Researcher: The target is a plasmid stabilization protein from Acidilobus, possibly just one domain of it: MSAYKHEAVVRESFEKTFRKLEDEVKERVRKRVEELLQGQAFWKPLRGPLRGLKATRVGKWRIIFSDKKPCVIDLLYLSPRETAYERL

The starting binder is this nanobody: QVQLQESGGGLVQAGGSLRLSCAASEHLSSGWAMGWFRQAPGKEREFVAAIRWGSGSTYYADSVKGRFTISRDNAKRTQYLQMSSLKPEDTAVYYCAANFLSLNPGDPSSADYWGQGTQVTVSS

Where does it sit, numbering each chain sequentially rather than by an antibody scheme?

Modeller: On a patch of helix and strand. In the binder's CDR3, F100, L101 and L103 cover a largely hydrophobic surface that includes target V10, F14, F18, V33 and L75, while D112 forms a salt bridge with target R19. CDR1 reaches target H6, E7, A8, R30 and E34. Every structure and outcome here is computed, and none rests on a binding measurement.

Researcher: With the starting design as the baseline, what do the binder swaps L101V and Y113F do together?

Modeller: The mutant comes out behind in the prediction. In CDR3, L101 packs against target V10, F14, V33 and L75, and Y113 grazes target E27. The mutant cannot be placed reliably, so its contacts are unknown. Valine may be too short for that hydrophobic patch, but Y113F also removes a hydroxyl, and the effects can't be separated.

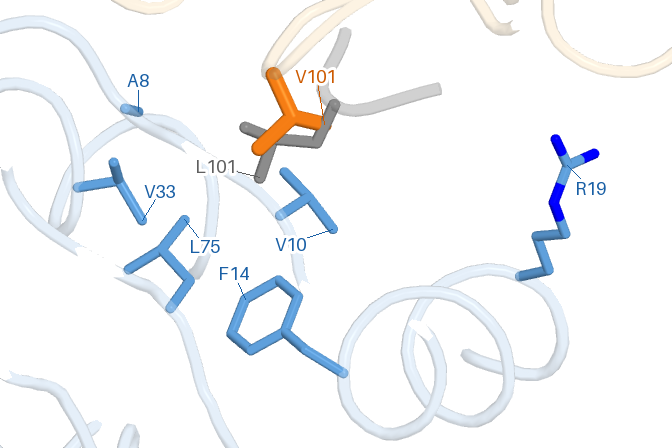
L101V beside target V10, F14, V33 and L75, with the old side chain gray, the new one orange and target residues blue. The close-ups each come from a single predicted structure, whose polar contacts are dashed; the discussion ignores those that don't recur across predictions.

Researcher: What about S57R, in CDR2?

Modeller: Predicted binding is reduced. S57 has no lasting contact with the target, yet with arginine there the binder finds no dependable pose. The contacts don't explain this result.

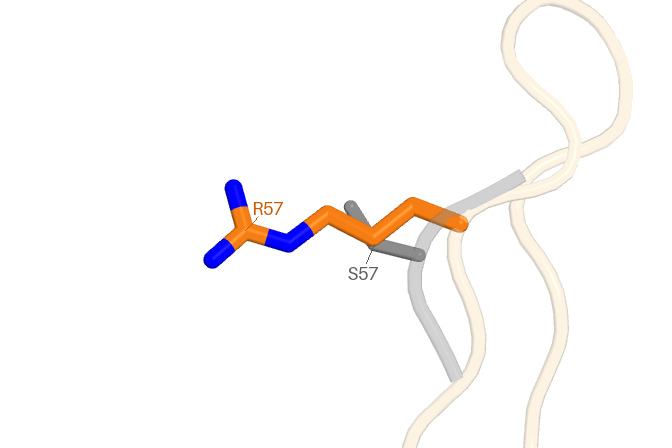
S57R, with no target residue near enough to draw.

Researcher: And S30G, in CDR1?

Modeller: That is predicted to be beneficial, and it becomes the baseline. The serine hydrogen-bonds to the backbone of target H6 and A8 and rests against E7. Glycine replaces these contacts with a hydrogen bond from its own backbone to that of A8. Having no side chain, it plausibly lets the loop settle against the target's strand.

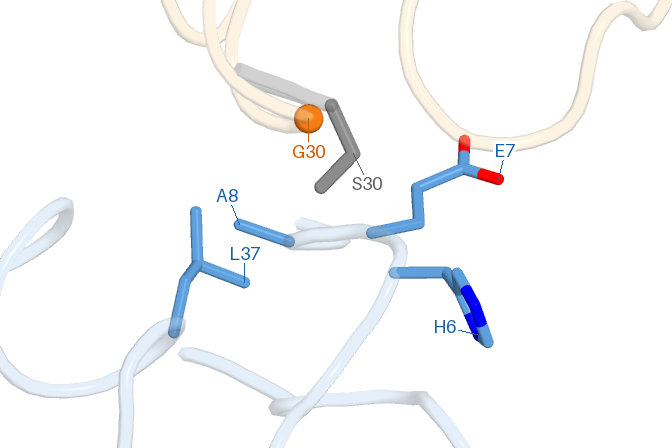
S30G with target H6, E7, A8 and L37.

Researcher: How does G30L fare with R52Y?

Modeller: It falls far behind in the prediction. In the baseline, G30 has its backbone bond to target A8, and R52 in CDR2 only brushes target E7. No trustworthy pose emerges for the mutant. Leucine could crowd the strand, though losing a positive charge near E7 might also matter.

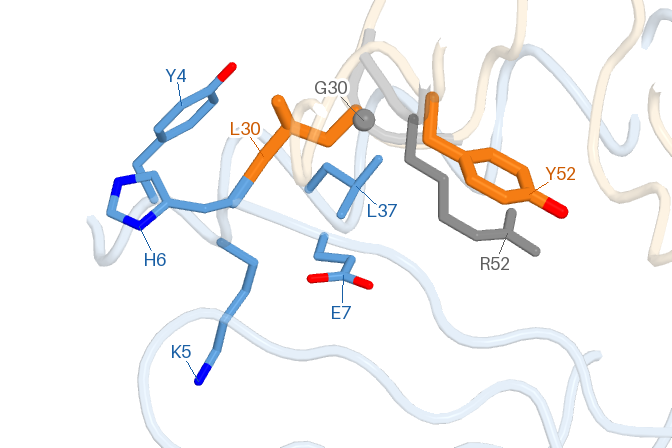
G30L and R52Y with target Y4, K5, H6, E7 and L37.

Researcher: Suppose S29G is paired with L103D.

Modeller: Predicted binding is greatly reduced. S29 in CDR1 leans on target E34, while L103 packs against target V10, E12 and E15 and bonds to E15 through its backbone. The mutant's placement is uncertain. Aspartate would put a negative charge beside two glutamates, a likely penalty, although S29G may contribute too.

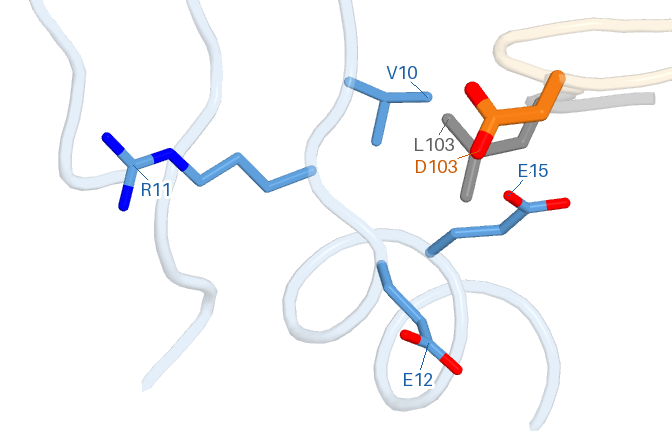
L103D with target V10, R11, E12 and E15.

Researcher: What happens with G54L and G106S?

Modeller: This mutant comes out ahead in the prediction, and both swaps enter the baseline. In CDR2, G54 hardly reaches target H6, whereas leucine packs against both H6 and E7. Binder G31 also gains a backbone hydrogen bond to E7. Position 106 in CDR3 makes no steady contact either way. The added packing is the more visible explanation, but neither swap is tested alone.

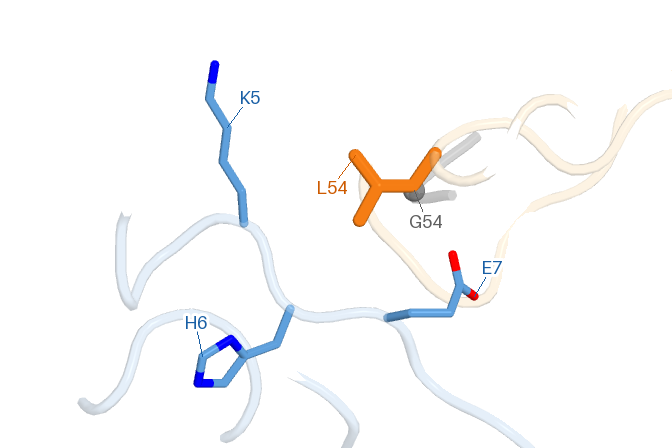
G54L with target K5, H6 and E7.

Researcher: How about L103A with S109Y, both in CDR3?

Modeller: The pair is predicted to be strongly deleterious. L103 lies across target V10, E12 and E15, while S109 has no regular partner, and the mutant yields no convincing pose. Alanine would remove most of that packing, which suggests a need for hydrophobic bulk here, though the new tyrosine could also interfere.

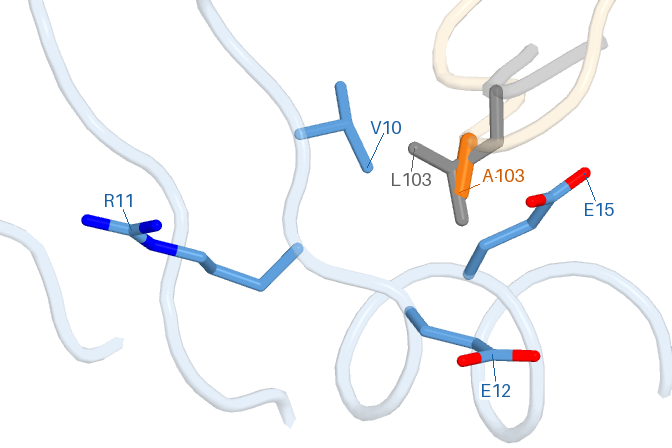
L103A with target V10, R11, E12 and E15.

Researcher: And G31R together with D112E?

Modeller: Predicted binding is sharply reduced. The baseline has G31's backbone bond to target E7 and D112's salt bridge to target R19, and the mutant has no reliable arrangement to compare. Arginine may not fit where glycine sits. Glutamate keeps the charge of aspartate, but its extra length could misplace the salt bridge.

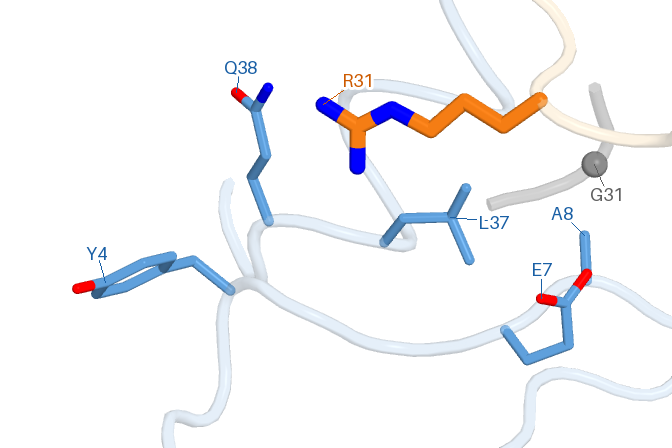
G31R overlaid on the baseline's pose, with target Y4, E7, A8, L37 and Q38.

Researcher: What does G31N do alongside F100Q?

Modeller: The prediction puts it well behind. F100 packs against target F18, R30 and V33, with a backbone bond to R19, and G31 bonds to target E7. The mutant's position is unresolved. Polar glutamine seems a poor substitute for an aromatic ring on that surface, but asparagine may disturb CDR1 as well.

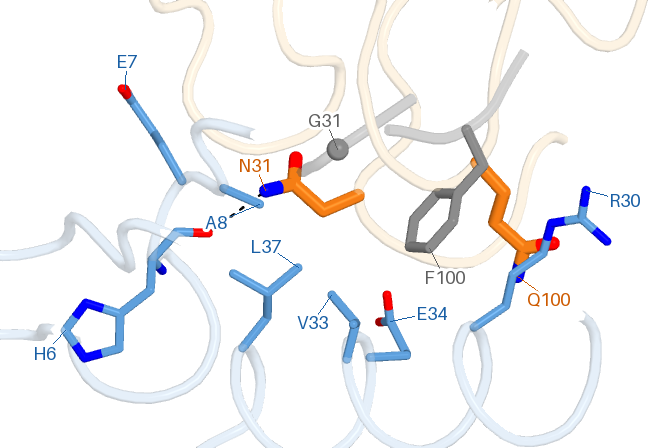
F100Q and G31N with target E7, A8, R30, V33 and E34.

Researcher: What about N99M and D107N, in CDR3?

Modeller: Predicted binding is improved, and both are carried into the baseline. Neither position touches the target consistently, before or after, so the contacts offer no explanation. An effect on the loop's shape, or the removal of a negative charge, is possible but speculative.

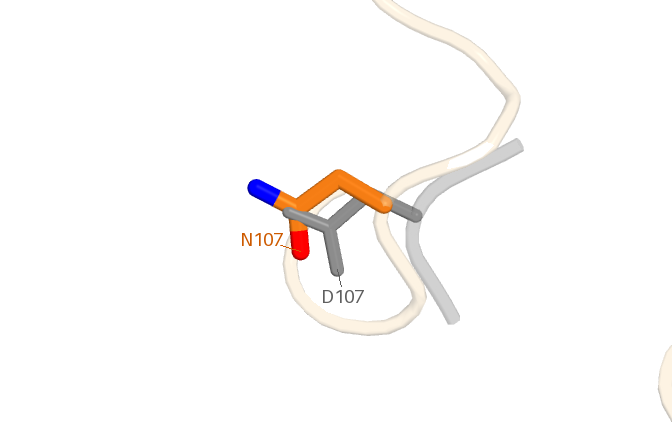
D107N, with no target residue within drawing range.

Researcher: And F100L by itself?

Modeller: That swap is predicted to be severely deleterious. The phenylalanine's contacts with target F18, R30 and V33 give way to a model with no settled pose. As the only swap, it shows that being hydrophobic is not enough here. The broad, flat ring probably fills the space among those side chains in a way that leucine cannot.

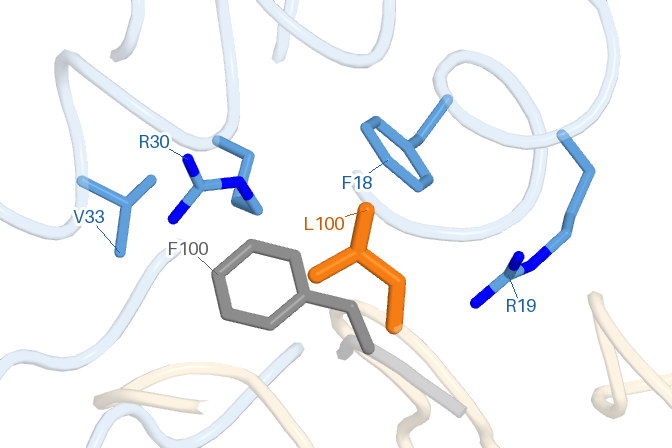
F100L with target F18, R19, R30 and V33.

Researcher: How does the combination of G31Y and L103H turn out?

Modeller: It comes out far behind in the prediction, despite making new contacts. Y31 packs against target E34 and L37 in place of glycine's bond to E7. H103 keeps the backbone bond to target E15 and packs along R11, E12 and E15, but trades leucine's packing on V10 for a hydrogen bond to its backbone.

Elsewhere, binder S110 gains a bond to E15, and W32 loses its bond to E34. Binder L101 picks up target F18 and V33 while losing L75 and its backbone bond to R19. The swaps appear to shift the whole fit, so added contacts need not mean a better interface.

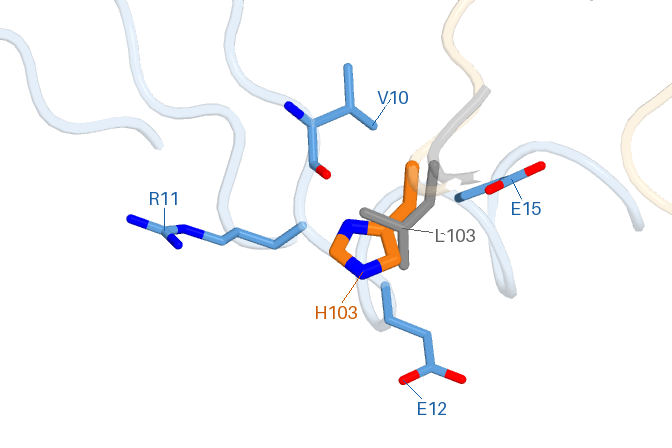
L103H with target V10, R11, E12 and E15.

Researcher: What if G30S restores the original serine, along with F100V?

Modeller: Predicted binding is much reduced. In this baseline G30 only skims target H6, E7, A8 and L37, while F100 rests on target F18, R30 and V33. The mutant cannot be positioned with confidence. Both swaps are suspect: serine has already trailed glycine, and valine, like leucine and glutamine, lacks the ring.

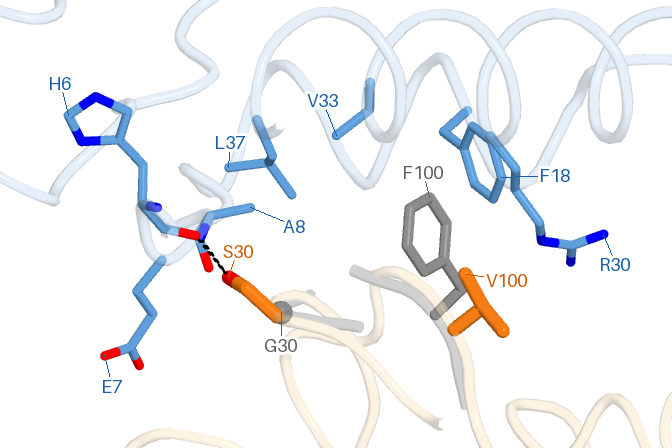
F100V and G30S with target H6, E7, A8, F18, R30 and V33.

Researcher: And G30P alone?

Modeller: It is predicted to be deleterious. Proline packs against target Y4 and L37, firmer contact than glycine makes, and binder S29 gains contact with Y4 and E34, including a hydrogen bond to E34. However, binder G31, W32 and Y113 lose their hydrogen bonds to target E7, E34 and E27, respectively. Proline's rigid backbone seems to reshape CDR1, consistent with this position favoring a small, flexible residue.

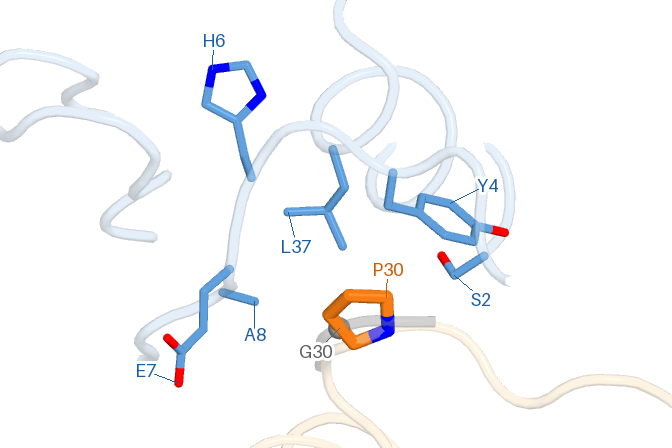
G30P with target Y4, H6, E7, A8 and L37.

Researcher: What comes of G30N with L101W?

Modeller: The mutant lands a long way behind in the prediction. L101 sits against target V10, F14 and L75, with a backbone bond to R19, and G30 lies lightly along the target's strand. The mutant gives no credible pose. Tryptophan may be too large for leucine's place, and asparagine gives up glycine's compactness, so either could be responsible.

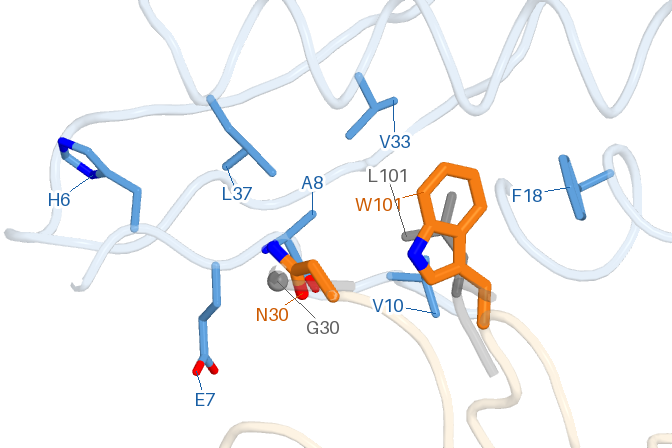
L101W and G30N with target H6, E7, A8, V10, F18 and V33.

Researcher: How do L101M and its neighbor S102T fare?

Modeller: Together they are predicted to be highly deleterious. Methionine keeps the packing on target V10 and L75 and the backbone bond to R19, but loses F14. Threonine gains a hydrogen bond to target E15, which serine only grazes, while binder G31 loses its bond to E7. Leucine's branched shape may be what engages F14, though the cost can't be assigned to one swap.

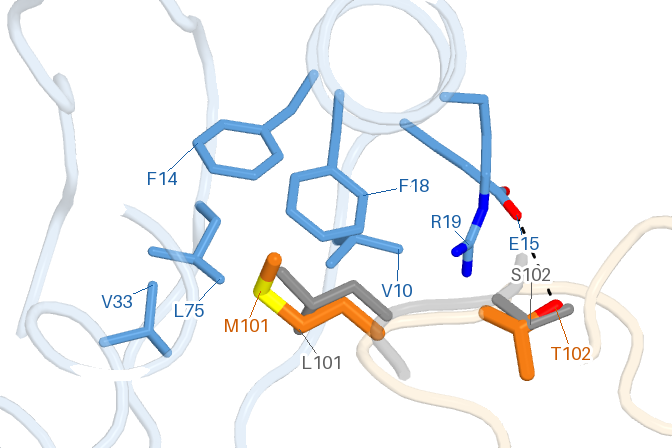
L101M and S102T with target V10, F14, E15, R19 and L75.

Researcher: And S55R with L101T?

Modeller: Predicted binding is heavily reduced. S55 in CDR2 makes only glancing contact with target E7, while L101 packs against target V10, F14 and L75. The mutant's binding mode is unclear. Threonine is shorter and more polar than leucine, probably a poor match for that patch, though arginine may share the blame.

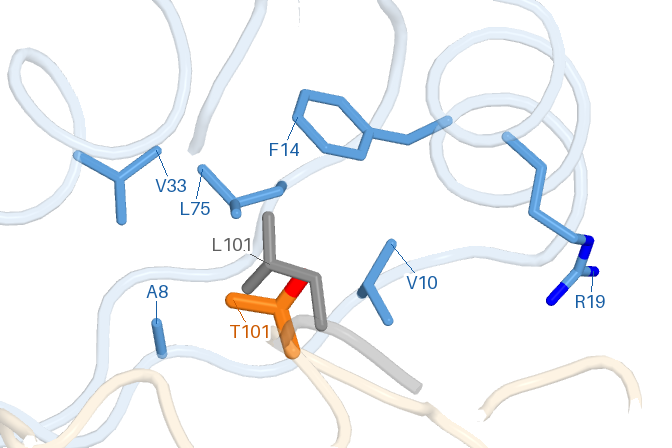
L101T with target A8, V10, F14, V33 and L75.

Researcher: Which design is best overall?

Modeller: The one carrying S30G, G54L, N99M, G106S and D107N: QVQLQESGGGLVQAGGSLRLSCAASEHLSGGWAMGWFRQAPGKEREFVAAIRWLSGSTYYADSVKGRFTISRDNAKRTQYLQMSSLKPEDTAVYYCAAMFLSLNPSNPSSADYWGQGTQVTVSS

It comes out far ahead of the starting design in the prediction, with moderate confidence in its modelled interface.

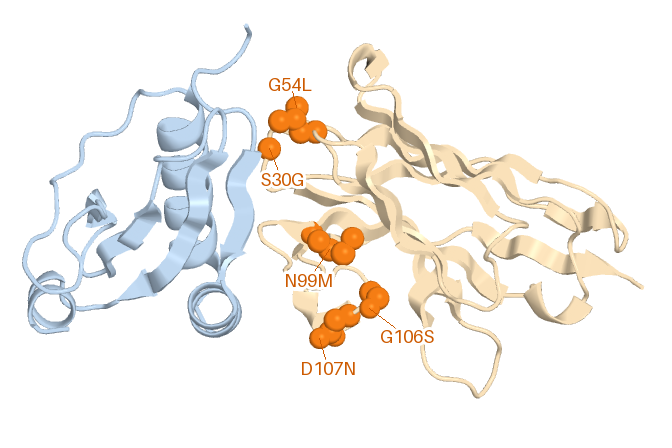
The final complex, with the target pale blue, the binder pale orange and side chains that differ from the start as orange spheres.

Researcher: So what does this target want from a binder?

Modeller: The predictions favor a closely fitted hydrophobic CDR3: phenylalanine at 100 against target F18, R30 and V33, leucine at 101 against V10, F14 and L75, and leucine at 103 against V10 and E12. Around these, binder D112 pairs with target R19, Y113 bonds to E27, and W32 packs on R30 and bonds to E34. Along the target's H6 to A8 stretch, they favor glycines at binder positions 30 and 31, with leucine at 54 adding packing.

They argue against losing the ring at 100, changing the size or polarity of the leucines at 101 and 103, adding side chains at 30 or 31, and placing arginine at 57. The evidence is cleanest for positions 30, 57 and 100, where swaps appear alone. Throughout, the predictions favor preserving the core packing and its surrounding hydrogen bonds over gaining new contacts at their expense.